A protein surface that mixes exposed hydrophobic groups with polar and positively charged side chains poses a problem of balance: a binder must cover the former without stripping the latter of water and leaving them unpaired. The site here, formed by strands and their adjoining loops, belongs to an expansin-like EG45 domain-containing protein from Platanthera zijinensis and may represent a single domain of it.

Target sequence: MRAASACFGFEDKGVALISLSDKLWDGGKACGSRYFLNCKRGNNDCTEHVGSTAGIVAMVVDNCGDCGGAAMLLSEEVFIGLGKLEVGTVLVSYQRSI

Starting 90-residue minibinder: QKVIEINVKKDKLTADDLKAIFEKYFPNAKIQQNGDEDGDIYRFAAELKDAEVFMFLEKNEDDETLWDGNLLIVKKDGSQQKYTVKIKAQ

Computed backbone of the complex, before any changes:
Amino acid sequence: MRAASACFGFEDKGVALISLSDKLWDGGKACGSRYFLNCKRGNNDCTEHVGSTAGIVAMVVDNCGDCGGAAMLLSEEVFIGLGKLEVGTVLVSYQRSI
Amino acid sequence: QKVIEINVKKDKLTADDLKAIFEKYFPNAKIQQNGDEDGDIYRFAAELKDAEVFMFLEKNEDDETLWDGNLLIVKKDGSQQKYTVKIKAQ
Repeated sequence: MRAASACFGFEDKGVALISLSDKLWDGGKACGSRYFLNCKRGNNDCTEHVGSTAGIVAMVVDNCGDCGGAAMLLSEEVFIGLGKLEVGTVLVSYQRSI
Repeated sequence: QKVIEINVKKDKLTADDLKAIFEKYFPNAKIQQNGDEDGDIYRFAAELKDAEVFMFLEKNEDDETLWDGNLLIVKKDGSQQKYTVKIKAQ
């Protein structure tokens, strides 16, 4: 059973989802905002294939507190759009867009 | 898989040059621009009638005349069209 998200409860908001650390959470005002995420080259194994770069837009649906020291937690769909799952982390450049 | 390649006849590309290139493709849209403190990353966004456009450019570490990154077109239904972008000063 999937836990309820802080922003939308059990509402299905698709697969391109992120949870924000407390420092980015903005008291819950970040709910539903989108982030333009890009994998930073040279520092990790960015997902790349011919003719594309590692970037994706994702929606904020939850708060993860300290997030294990990370800025945010990424759904699997967002993660594979940026980096390799077997690495477990990915260094990103991010900008909240709305 | 789509690639946007742009060659500019200049010694180097400034922030204003990158902005002008983006504006050439989205001339009537509301444009937002952000950059990092070092001038090595620029982001552009444009709001269109039926979509949002985001462009990320990073100065190449091995070739300071090359900026590469991506452009994403995000439609109302959440689908994203992705392009690789390369902008080169020659």

All structures and effects on binding are computational judgments from a predicted interface, not measurements. Each mutant is made from, and compared with, the template, meaning the best design so far. Mutations are always in the binder.

Asn70, on strand 5, hydrogen bonds to target Asn38 and is changed to Tyr. The Tyr70 form is predicted to grip the target less tightly. It has no reliable bound pose; the bulky ring probably cannot reproduce the short amide-to-amide link.

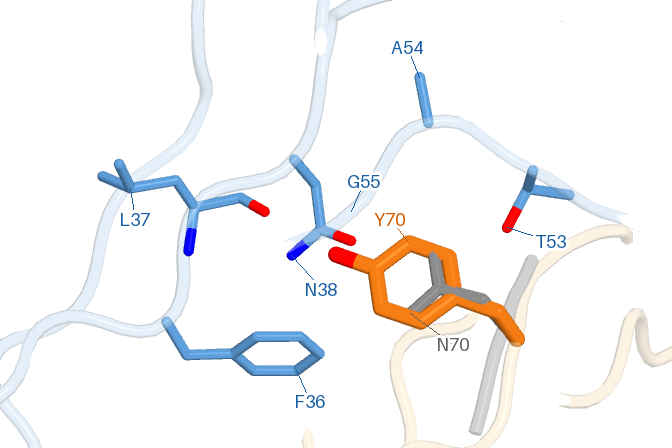
Asn70 to Tyr, overlaid on the template pose near target Phe36 and Asn38, with the old side chain gray, the new one orange and target residues blue. Dashes in these pictures mark polar contacts in a single prediction; the text goes by what most predictions agree on, which may be fewer bonds.

Neighboring Gly69 only grazes target Thr53. Gly69 to Phe, when placed in the template, shifts predicted binding unfavorably. The binder's placement becomes uncertain, perhaps because a large side chain disturbs the strand where glycine had none.

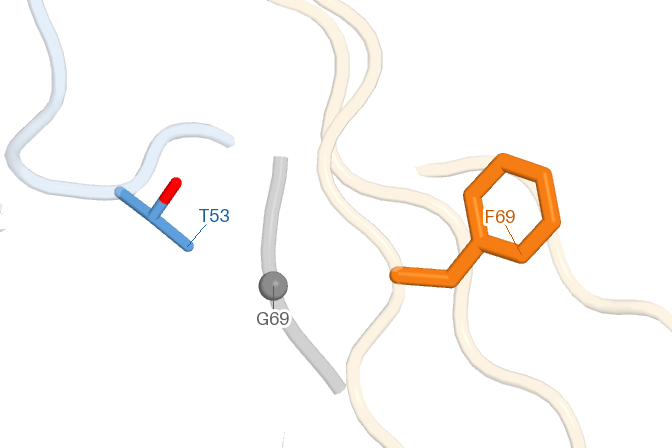
Gly69 to Phe, overlaid on the template pose near target Thr53.

Gln1, in the N-terminal loop, rests against target His49. Computed affinity following Gln1 to Leu turns out essentially unchanged. Leucine makes no persistent target contact, suggesting that this terminal interaction contributes little.

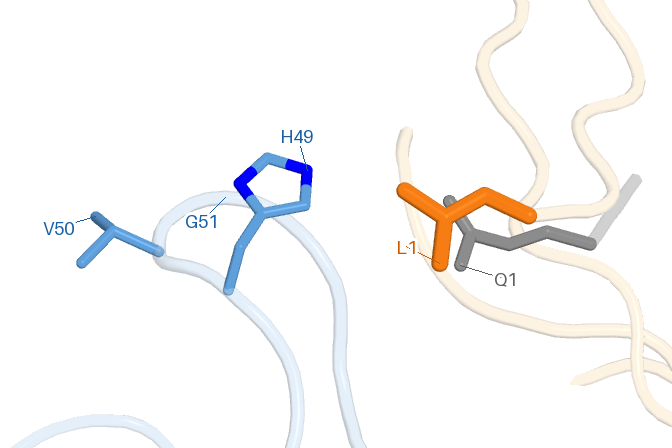
Gln1 to Leu, with target His49, Val50 and Gly51.

Glu58, on strand 4, lightly brushes target Arg41. The Glu58 to Thr change does not appreciably alter predicted affinity. Threonine packs against target Thr53 in a shifted pose. Binder Gln32 gains hydrogen bonds to target Ser97 and the Arg96 backbone, while binder Arg43, Phe54 and Phe56 each lose some packing, so gains and losses may cancel.

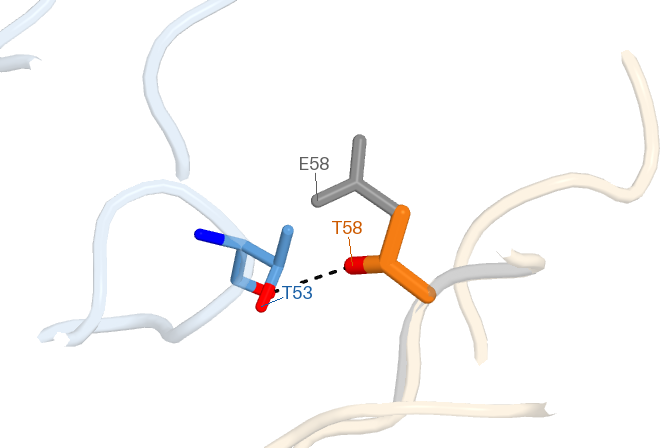
Glu58 to Thr near target Thr53, with the old binder overlaid on the new pose.

Asn70, the partner of target Asn38, is next changed to Thr. The substitution reduces modelled affinity, and no dependable pose emerges. Threonine is small and polar, but its hydroxyl may not reach as far as the amide does.

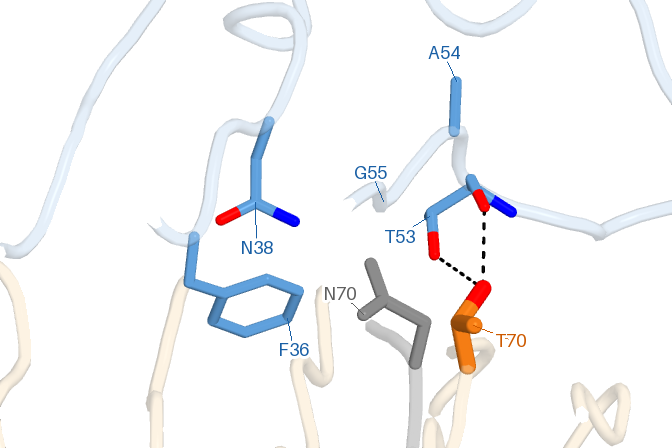
Asn70 to Thr, with target Phe36, Asn38 and Thr53 to Gly55.

Gln80, on strand 6, packs against target Val57 and hydrogen bonds to its backbone. With Gln80 to Met in place, predicted binding falls. The complex is poorly defined; methionine has a similar length but lacks the amide that presumably helps hold this pose.

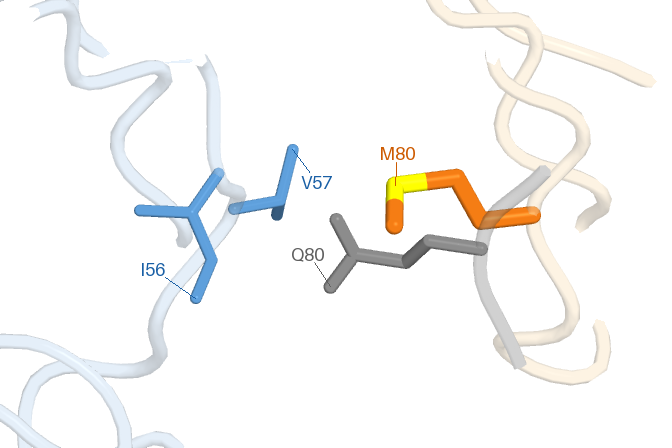
Gln80 to Met, with target Ile56 and Val57.

Gln80 to Leu puts a branched hydrocarbon at the same contact with target Val57. This form is also expected to grip less tightly, again without a trustworthy pose. Both results suggest that hydrophobic packing cannot replace the backbone hydrogen bond in this template.

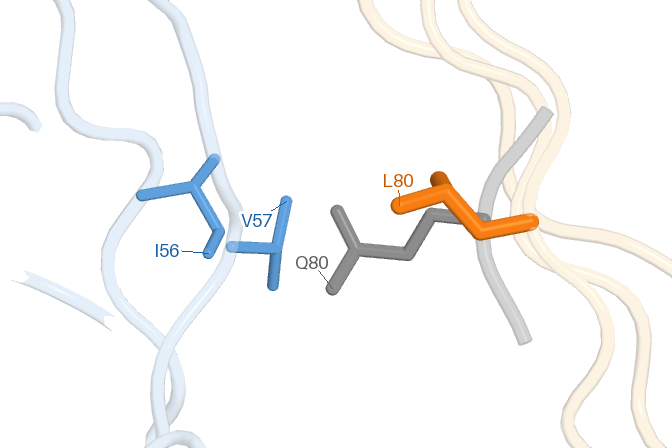
Gln80 to Leu, overlaid on the template pose near target Ile56 and Val57.

Asn70 to Arg replaces the amide facing target Asn38 with a long, positive side chain. Placed in the template, it shifts computed binding unfavorably and leaves the pose unresolved. Arginine can donate hydrogen bonds, so asparagine's particular length and geometry appear to matter more than polarity alone.

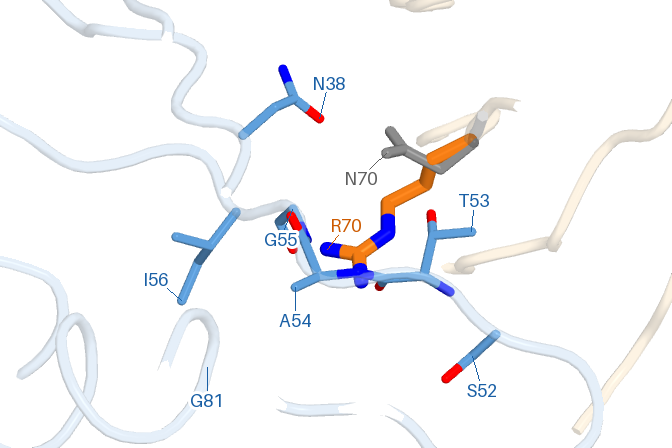
Asn70 to Arg, overlaid on the template pose near target Asn38 and Ser52 to Ile56.

Phe56, on strand 4, lies against target Phe36 and Asn38. Predicted affinity following Phe56 to Glu turns out lower. No convincing complex forms in the model, plausibly because a carboxylate prefers water and makes a poor cover for the target's aromatic ring.

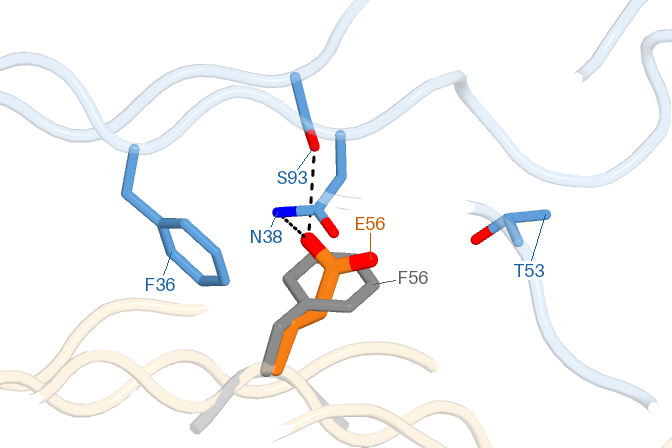
Phe56 to Glu, with target Phe36, Asn38, Thr53 and Ser93.

Arg43, on strand 3, hydrogen bonds to target Ser93 and packs against Ser93 and Gln95. The Arg43 to Asn change greatly increases predicted affinity, and this mutant becomes the template. Asparagine keeps the Ser93 hydrogen bond and the Gln95 packing. Binder Asn34 now bonds to the target Tyr94 backbone, while binder Ile41 and Ala45 meet target Lys40 and Gln95, respectively. Some contacts with target Ile56 and Val57 disappear, including the hydrogen bond from binder Gln80. A shorter, neutral residue probably lets this side of the sheet settle closer to a target region rich in positive charge.

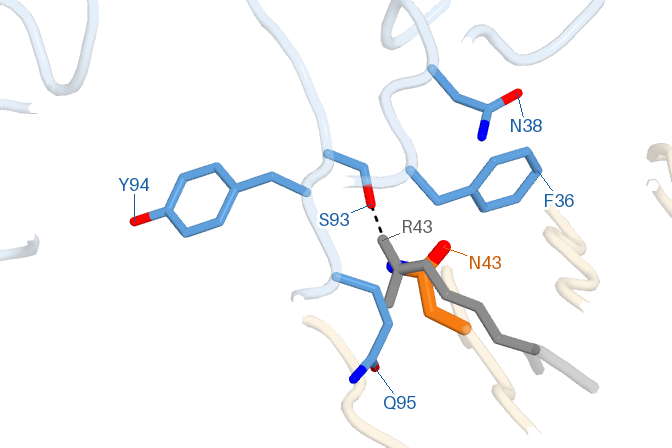
Arg43 to Asn, with target Phe36, Asn38 and Ser93 to Gln95.

Gln32, on strand 2, packs against target Ile98. The Gln32 to Leu substitution is about neutral for computed affinity. Leucine keeps that contact, and its greater hydrophobicity apparently adds little at this edge of the site.

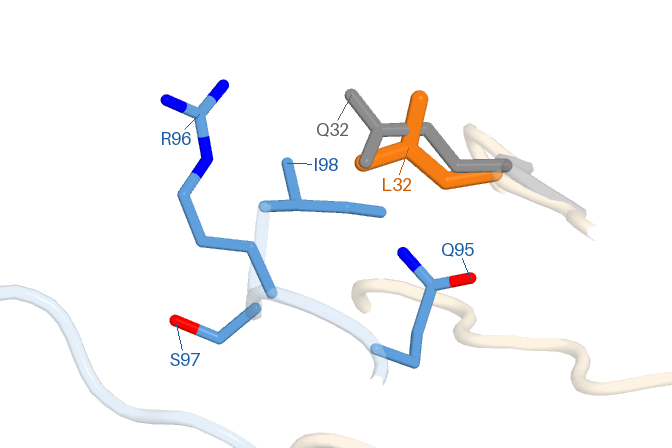
Gln32 to Leu, with target Gln95 to Ile98.

Glu52, on strand 4, forms a salt bridge with target Arg34. With Glu52 to Asp in place, predicted binding rises, and the mutation is carried forward. The bridge persists, and binder Val74 gains packing and a backbone hydrogen bond with Arg34. Binder Asn70 trades contacts with target Ala54 and Gly55 for Thr53, and Asn43 loses its bond to target Ser93. The shorter acid may draw the Arg34 strand nearer to the binder's sheet.

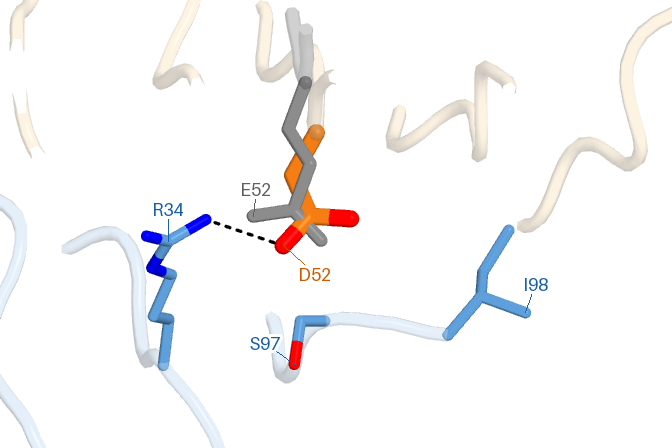
Glu52 to Asp, with target Arg34, Ser97 and Ile98.

Asn70 to Thr is tried in this new template, where the asparagine bonds to target Asn38 and packs against Thr53. The Thr70 form is predicted to grip less tightly. Threonine contacts target Phe36 but makes no bond to Asn38, and the backbone bond between binder Val74 and target Arg34 is lost. Despite some new packing elsewhere, the amide again seems hard to replace.

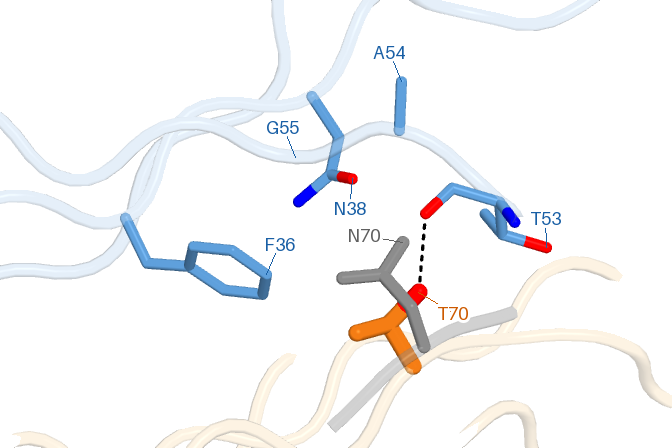
Asn70 to Thr in the Asn43, Asp52 template, with target Phe36, Asn38 and Thr53 to Gly55.

Phe56 now covers target Phe36, Asn38 and Ser93. Phe56 to Ile, when placed in the template, shifts modelled binding sharply for the worse. Isoleucine still touches Phe36 and Asn38 but no longer reaches Ser93, and the hydrogen bonds from binder Asn70 to target Asn38 and from binder Val74 to target Arg34 both vanish. Together with the glutamate result, this suggests a need for a broad, flat ring rather than hydrophobicity alone.

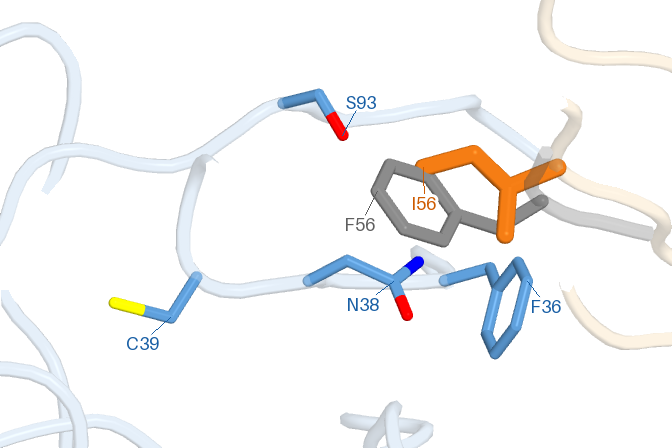
Phe56 to Ile, with target Phe36, Asn38, Cys39 and Ser93.

Lys82, on strand 6, packs against target Thr53. Expected affinity following Lys82 to Glu turns out lower. Glutamate only skims target Ala54 and Gly55. Lysine's long chain and amine may suit this loop better, since backbone carbonyls offer a carboxylate no partner.

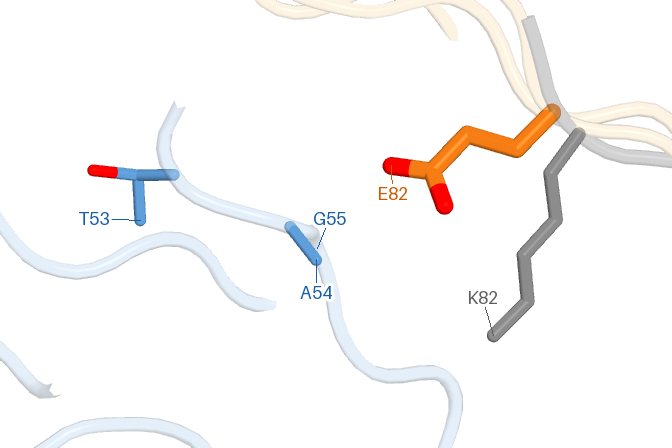
Lys82 to Glu, with target Thr53, Ala54 and Gly55.

Tyr83, next along the strand, has marginal contact with target Thr53. The Tyr83 to Phe change leaves predicted affinity about the same. The contact remains marginal, so the hydroxyl seems dispensable. Elsewhere, binder Gln32, Asn43 and Ala45 gain contacts with target Gln95, Ser93 and Ile98, respectively, while binder Asn34 loses its bond to target Tyr94.

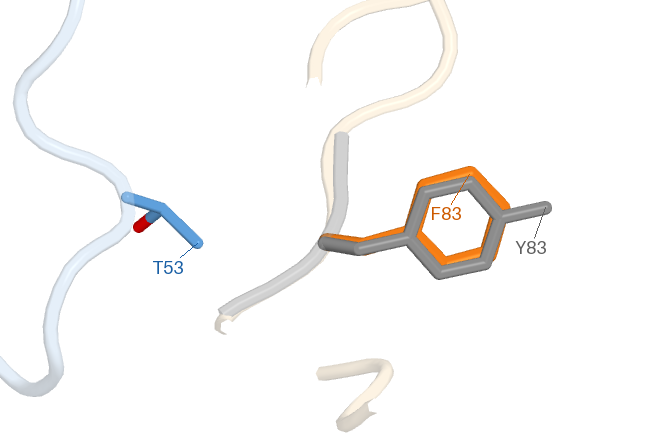
Tyr83 to Phe, with target Thr53.

Phe54, on strand 4, packs against target Phe36, Val57 and Ser97. The Phe54 to Tyr substitution reduces computed affinity. The ring keeps these partners and binder Asn43 regains its bond to target Ser93, but target Arg34 loses both its salt bridge with binder Asp52 and its backbone bond with binder Val74. The added hydroxyl may crowd that corner of the interface.

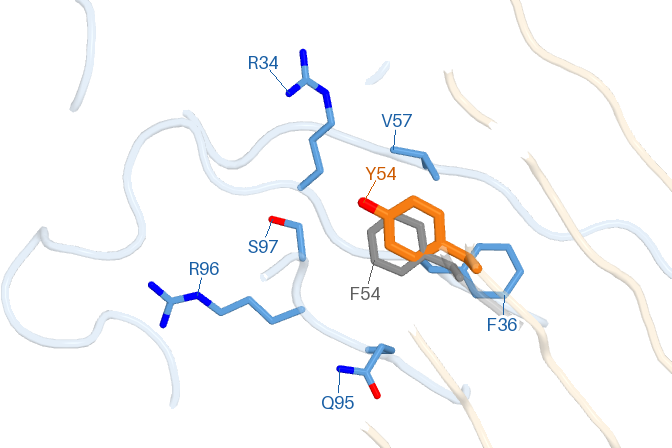
Phe54 to Tyr, with target Arg34, Phe36, Val57 and Gln95 to Ser97.

Leu72, on strand 5, contacts target Phe36 and Val57. With Leu72 to Ala in place, predicted binding rises, and this mutant becomes the template. Alanine retains only the Phe36 contact. The changes elsewhere match those of the neutral Tyr83 to Phe mutant, so the contacts do not explain the gain; relief of crowding near Phe36 is one possibility.

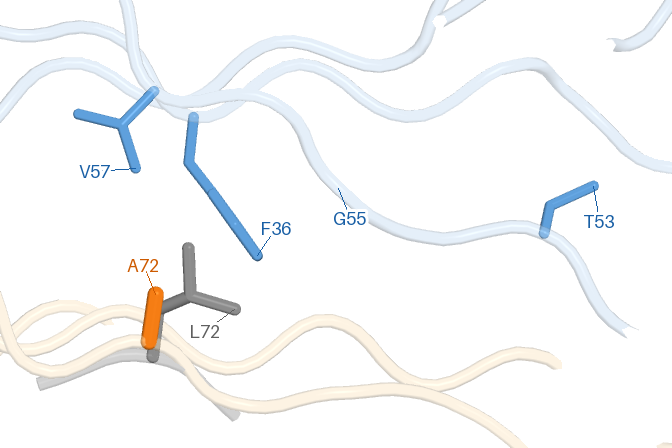
Leu72 to Ala, with target Phe36, Thr53, Gly55 and Val57.

Gly78, on strand 6, makes only glancing contact with target Arg34. The Gly78 to Glu form is predicted to grip about as tightly, and the template is retained. Glutamate does form a salt bridge with Arg34, but an additional acid may offer little to an arginine that the template already pairs with Asp52.

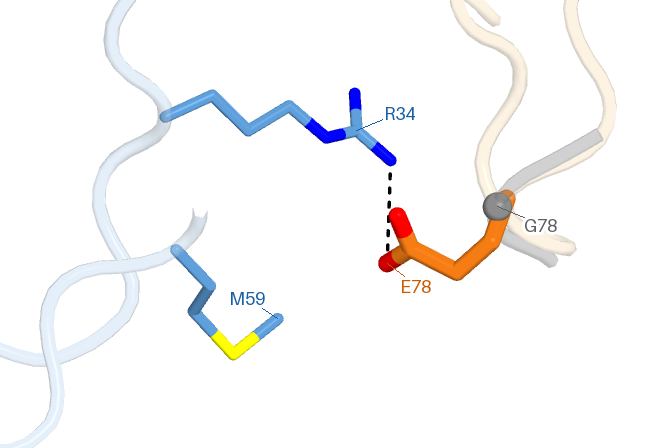
Gly78 to Glu, with target Arg34 and Met59.

The best design overall combines Arg43 to Asn, Glu52 to Asp and Leu72 to Ala. Its interface is modelled with confidence, and its predicted binding is far better than that of the starting design.

Final sequence: QKVIEINVKKDKLTADDLKAIFEKYFPNAKIQQNGDEDGDIYNFAAELKDADVFMFLEKNEDDETLWDGNLAIVKKDGSQQKYTVKIKAQ

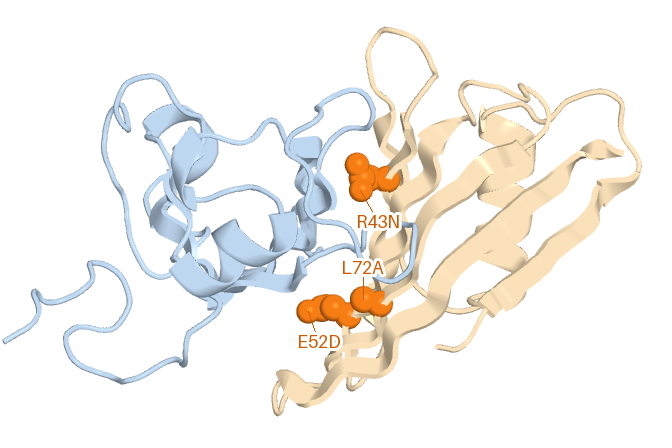
The final complex, with the target pale blue, the binder pale orange and side chains that differ from the start as orange spheres.

The predictions favor a binder that covers target Phe36 with phenylalanines at positions 54 and 56, beside a small alanine at 72. Around this core they favor short polar side chains: Asn70 for target Asn38, Asn43 for target Ser93 and Gln95, and Asp52 for target Arg34, which also bonds to the binder backbone at Val74 and Lys75. Lysine is preferred to glutamate at 82, facing the target loop from Thr53 to Gly55. Glutamine is preferred to methionine or leucine at 80, though this was tested only in the starting design.

The predictions disfavor replacing Asn70, removing the ring at 56, adding a hydroxyl at 54 or putting a large side chain at 69. The mutations tried at 1, 32, 58, 78 and 83 make little difference. Every retained mutation shortens a side chain, suggesting that this target rewards a close fit around an intact aromatic core more than added bulk or extra charge pairs.